Scientist: The surface this nanobody covers is a patch of loops on a DUF4326 domain-containing protein, with aromatic and aliphatic side chains set among charged ones.

The target is: MKTRVVNLHVENYDIYIGRSRDGKDITNTRPTDKGWLGNPFTVKEYGRKGAIRKYKEVFYDKIEKDETFRYAVEQLKGKILGCFCKPKACHGDVIVEYLEE

The starting binder is: QVKLQQSGGGLVQPGGSLRLSCAASESISDILLAGWYRQAPGNQRELVATIDIGRGTYYADSVKGRFTISRDNAKNTVYLQMNNLEPGDTAVYYCNLRRVIRGGGIESYWGQGTQVTVSS

How should I read the effects of mutating the binder?

Colleague: The structures are computed rather than measured, so every effect on binding is a prediction too. Each step mutates the incumbent, meaning the best design so far. Numbering runs sequentially along each chain and follows no antibody scheme.

Scientist: Start with D52N in CDR2. The aspartate hydrogen-bonds to target H9 and rests against both H9 and F84. Is the variant predicted to bind more tightly than the starting design?

Colleague: No, far less tightly, and it has no reliable modelled pose. Asparagine is nearly the same size, which suggests that the carboxylate's charge or its way of accepting hydrogen bonds matters beside this histidine.

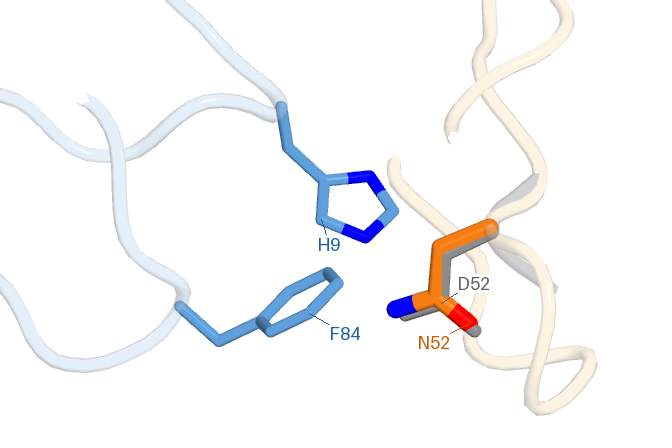
D52N is laid onto the earlier design's pose, with the old side chain gray, the new one orange, and target H9 and F84 blue. The close-ups each come from a single predicted structure, whose polar contacts are dashed; only those that persist from model to model count as bonds in the text.

Scientist: In CDR1, S29 hydrogen-bonds to target R21 through its backbone and side chain. Can S29D be expected to out-bind the incumbent?

Colleague: Yes, it can, and S29D is carried forward. The modelled aspartate loses those hydrogen bonds and only grazes R21, so direct contacts don't explain the gain. Longer-range attraction between the opposite charges might.

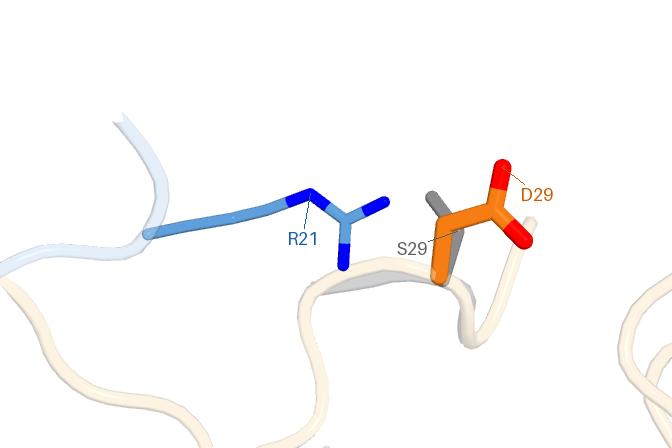
S29D is shown with target R21.

Scientist: T57 in CDR2 just brushes target H9. Is T57Y tolerated without loss of predicted affinity?

Colleague: Yes, with affinity about unchanged, so the incumbent keeps threonine. Tyrosine makes equally marginal contact with H9, and its ring probably finds little to engage.

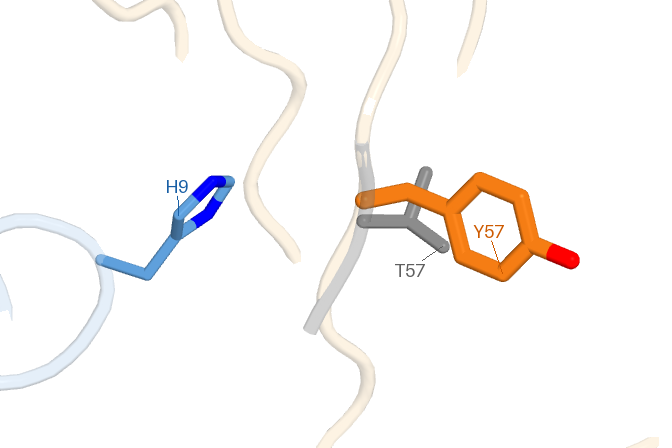
T57Y appears beside target H9.

Scientist: I101 in CDR3 has only glancing contact with target K34. Suppose I101Y were present. Would this become a poorer binder?

Colleague: Yes, a far poorer one by prediction, so isoleucine stays. The variant cannot be placed on the target with confidence. So faint an original contact doesn't explain that, though the ring might disturb the loop's shape.

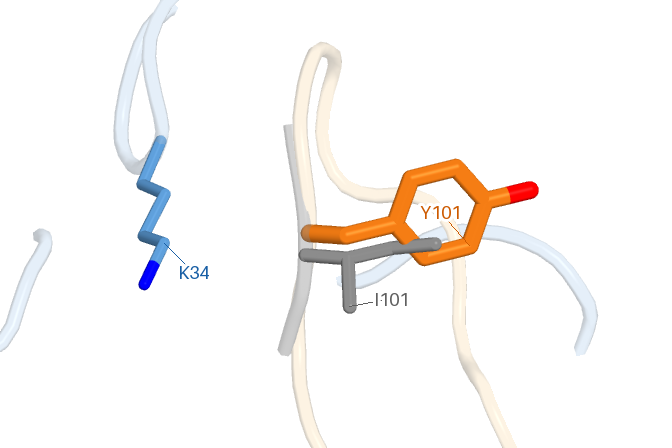
I101Y is drawn with target K34.

Scientist: G104, also in CDR3, forms a backbone-to-backbone hydrogen bond with target Y16. How would you rate G104Y?

Colleague: Most likely very harmful to binding. The prediction yields no trustworthy pose, and glycine is kept. I infer that such a close approach between backbones leaves little room for a side chain.

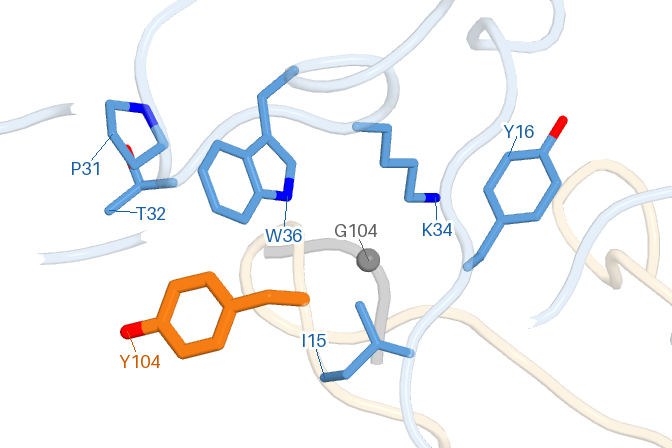
G104Y is shown among target I15, Y16, P31, T32, K34 and W36.

Scientist: Its neighbor G105 lightly touches target D14 and I15. Does the G105V variant bind more tightly than the incumbent?

Colleague: Yes, it is predicted to bind far more tightly, and G105V joins S29D. Valine itself still only skims those residues, but binder R98 now lies against target Y13, and binder I106 gains a backbone-to-backbone hydrogen bond with target D14. Beta-branched valine favors an extended backbone, so it may hold CDR3 in a shape that pairs with the target's chain.

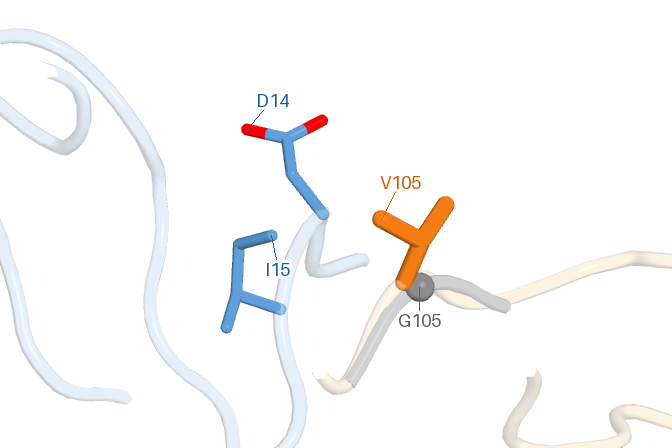
G105V appears with target D14 and I15.

Scientist: R102 in CDR3 leans on target T32. Can R102S out-bind this incumbent?

Colleague: No, the prediction is roughly a tie, and arginine stays. Serine hydrogen-bonds to the backbone of T32, while binder D30 loses its packing against target R21. The gains and losses may cancel, or may each be minor.

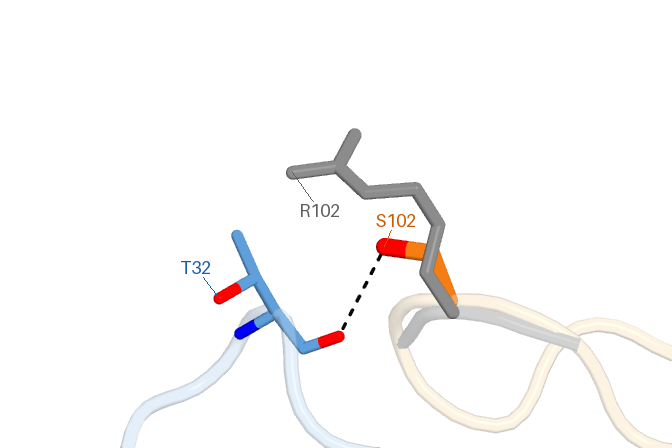
R102S is drawn beside target T32.

Scientist: Y58 in CDR2 lies against target H9 and V10. Is Y58R tolerated?

Colleague: No, a great deal of predicted affinity is lost, so tyrosine remains. Arginine still contacts both residues, and binder L32 gains contact with target L8. However, binder D30 and R98 lose their packing against target R21 and Y13, respectively. A flexible, charged chain probably covers histidine and valine less well than an aromatic ring does.

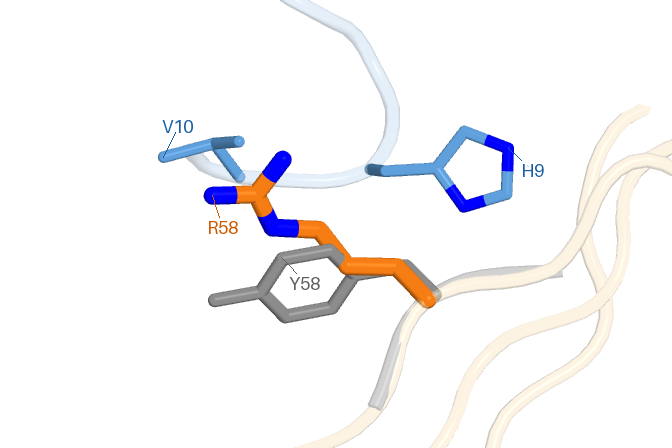
Y58R is shown with target H9 and V10.

Scientist: L32 in CDR1 nestles against target Y16 and F84. With L32M, would the binder be poorer?

Colleague: Yes, it is computed to be much poorer, and leucine is retained. Methionine reaches the same rings, but binder D30 no longer packs against target R21, nor binder R98 against target Y13. This spot may need leucine's particular branched shape to seat the surrounding loops.

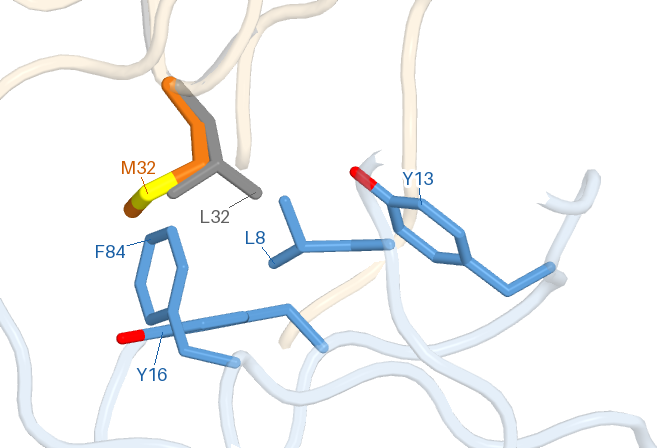
L32M appears among target L8, Y13, Y16 and F84.

Scientist: Return to G104, with its backbone bond to target Y16. How does G104L rate?

Colleague: Strongly harmful to predicted binding, so it is dropped. No dependable pose emerges. Since an aliphatic side chain fares like tyrosine, the trouble is probably not specific to rings.

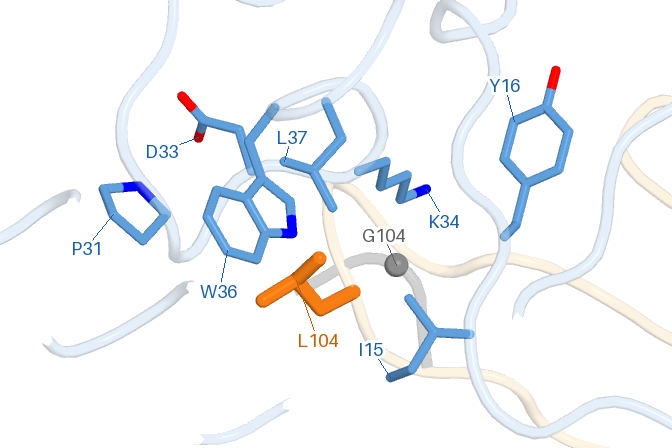
G104L is laid onto the earlier design's pose, near target residues including I15, Y16, P31, K34 and W36.

Scientist: I106 in CDR3 sits against target Y13 and D14 and has that backbone bond to D14. Does I106M give tighter binding?

Colleague: No, the expected binding is far weaker, and isoleucine stays. Methionine preserves the backbone bond and the Y13 contact but stops packing against D14, and binder D30 loses its packing with target R21. Isoleucine's beta branch may steady this stretch, as valine's seems to next door.

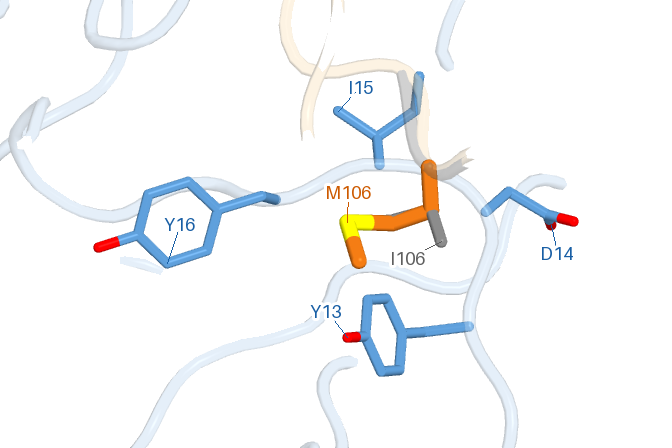
I106M is drawn with target Y13, D14, I15 and Y16.

Scientist: This step revisits G104Y, replacing the glycine bonded to target Y16, now with V105 beside it. Can that variant out-bind the incumbent?

Colleague: No, it falls far short in the prediction and is set aside, again without a credible pose. Whatever valine does for the loop, it apparently doesn't make room for tyrosine.

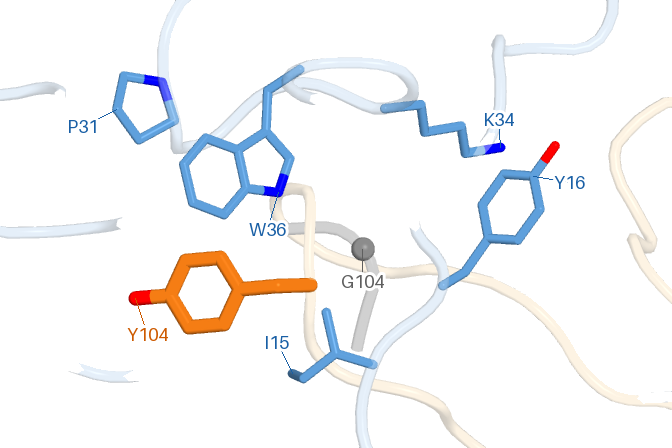
G104Y appears with target I15, Y16, P31, K34 and W36.

Scientist: G56 in CDR2 scarcely reaches target H9. Is G56N tolerated without loss of affinity?

Colleague: No, predicted affinity drops, so glycine remains. Asparagine hardly touches H9 either, leaving the loss unexplained by contacts. The loop may prefer glycine's backbone freedom.

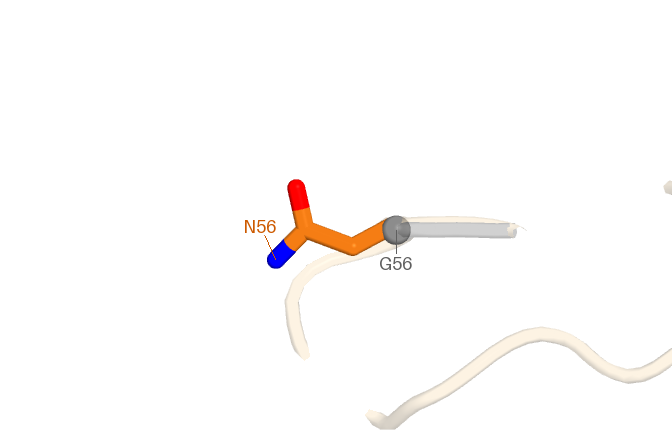
G56N is shown with no target residue close enough to be drawn.

Scientist: Suppose G104P were present, at the position whose backbone pairs with target Y16. Would the binder be poorer?

Colleague: Yes, far poorer as modelled, and the incumbent stands. The variant's placement is uncertain. Proline adds bulk, restricts backbone angles and lacks an amide hydrogen, any of which could upset the pairing.

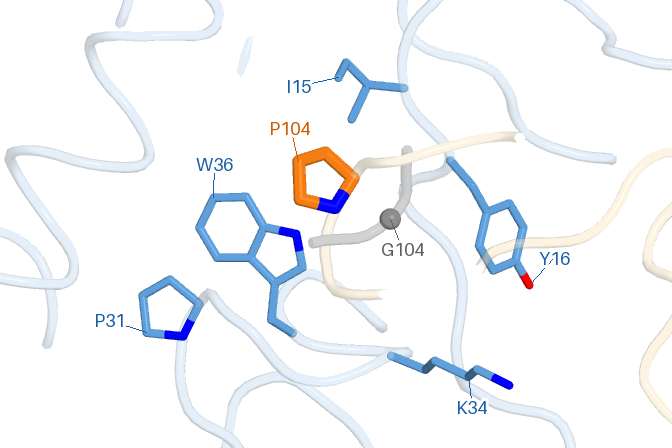
G104P is drawn among target I15, Y16, P31, K34 and W36.

Scientist: L33 in CDR1 presses against target L8 and H9. Rate L33Y for binding.

Colleague: Most likely very harmful, the prediction says, so leucine is kept. Tyrosine touches the same residues, while binder D30 loses its packing against target R21. That also happens in the R102S tie, so it is hardly a sufficient explanation. The larger, more polar side chain may simply fit poorly.

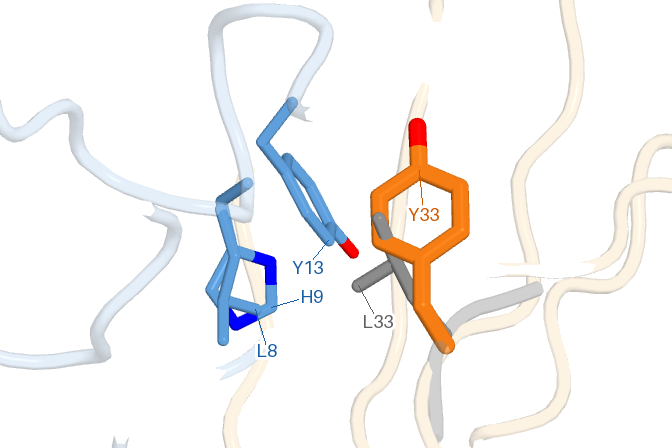
L33Y is shown with target L8, H9 and Y13.

Scientist: What about G104F, again at the backbone link to target Y16? Does it bind more tightly than the incumbent?

Colleague: No, its computed binding is far weaker, and it is discarded with no convincing pose. Phenylalanine lacks tyrosine's hydroxyl yet fares similarly. Together with leucine and proline, that suggests a need for glycine's small size or unusual backbone angles.

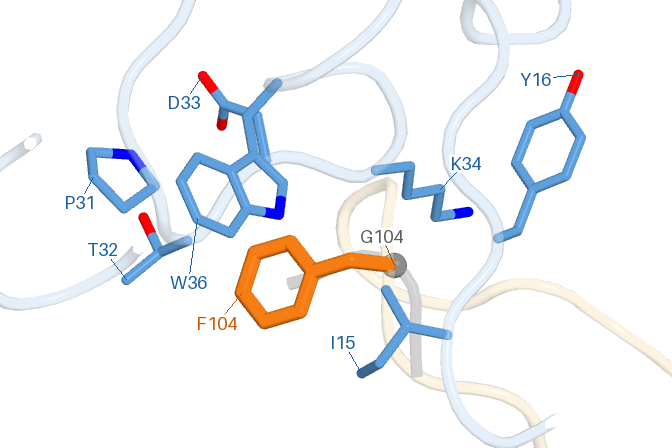
G104F is laid onto the earlier design's pose, near target residues including I15, Y16, P31, K34 and W36.

Scientist: R98 in CDR3 hydrogen-bonds to target N12 and rests on target Y13. Can R98K out-bind the incumbent?

Colleague: Yes, it is predicted to, and R98K is carried forward. Lysine gives up the N12 bond but stays against Y13, and binder I106 gains packing with target I15. The slimmer side chain keeps the positive charge and may let CDR3 settle more snugly.

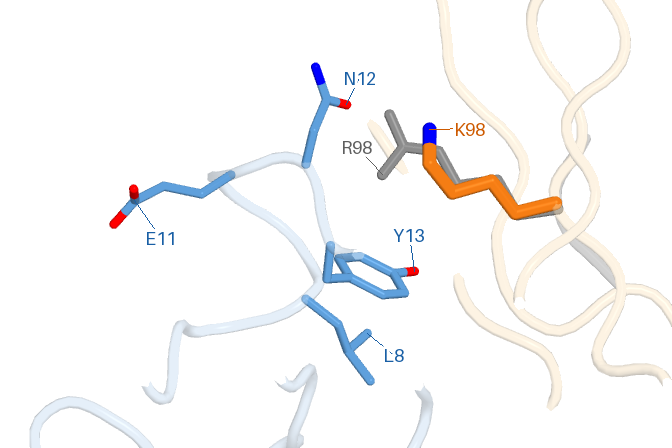
R98K appears with target L8, E11, N12 and Y13.

Scientist: Consider L32F, at the leucine touching target Y16 and F84. Is it tolerated?

Colleague: No, predicted affinity falls sharply, and leucine stays. Phenylalanine keeps both contacts and adds target L8, while binder V105 now packs against target I15. Added contact evidently need not mean a better fit. As with methionine, I suspect the shape suits this spot less well than leucine's.

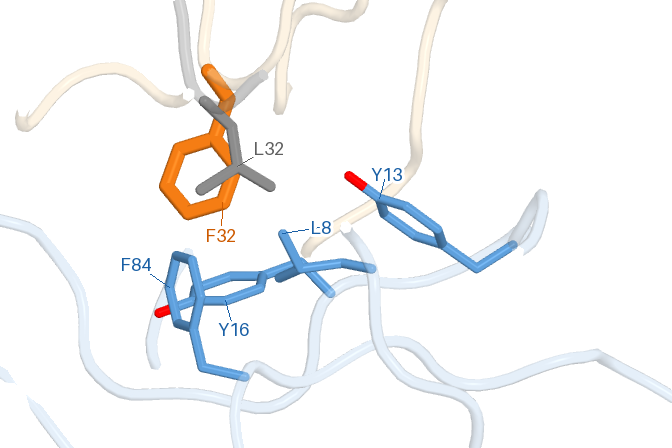
L32F is drawn among target L8, Y13, Y16 and F84.

Scientist: Which design is best overall?

Colleague: S29D+G105V+R98K, which is predicted to bind far better than the start and has a confidently modelled interface.

Its sequence is: QVKLQQSGGGLVQPGGSLRLSCAASESIDDILLAGWYRQAPGNQRELVATIDIGRGTYYADSVKGRFTISRDNAKNTVYLQMNNLEPGDTAVYYCNLKRVIRGGVIESYWGQGTQVTVSS

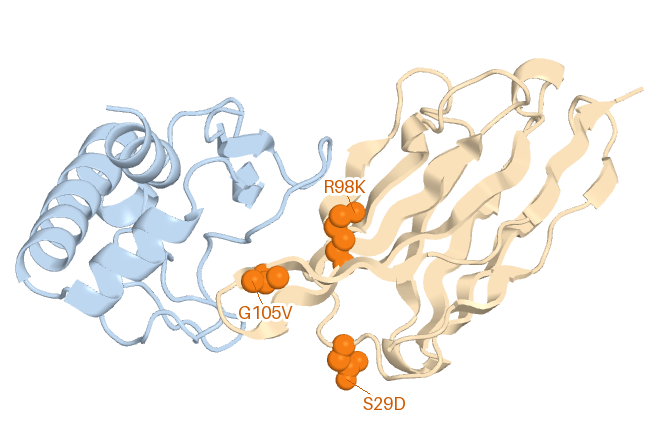
The whole final complex shows the target in pale blue and the binder in pale orange, with the side chains changed by S29D+G105V+R98K as orange spheres.

Scientist: So what does this target want from a binder?

Colleague: The predictions favor a CDR3 that binds through its backbone: binder G103 to target T32 and W36, binder G104 to target Y16, and binder I106 to target D14. They favor glycine at 104, beta-branched valine and isoleucine at 105 and 106, and lysine over arginine at 98, against target Y13.

Around target H9, the modelled binder supplies hydrogen bonds from T50 and D52, aliphatic packing from L33 and an aromatic cover from Y58. Leucine is preferred at binder position 32, against target Y16 and F84, and aspartate at 29, near target R21. Binder L47, I53 and V100 also pack against the target, though no mutation tests them.

The predictions argue against replacing binder G104 or G56, neutralizing D52, putting arginine at 58, using methionine at 32 or 106, or introducing the aromatic rings tried at 32, 33 and 101. Binder positions 57 and 102 each accept the change tried without benefit. Overall, loop shape and close fit appear to matter more here than added bulk.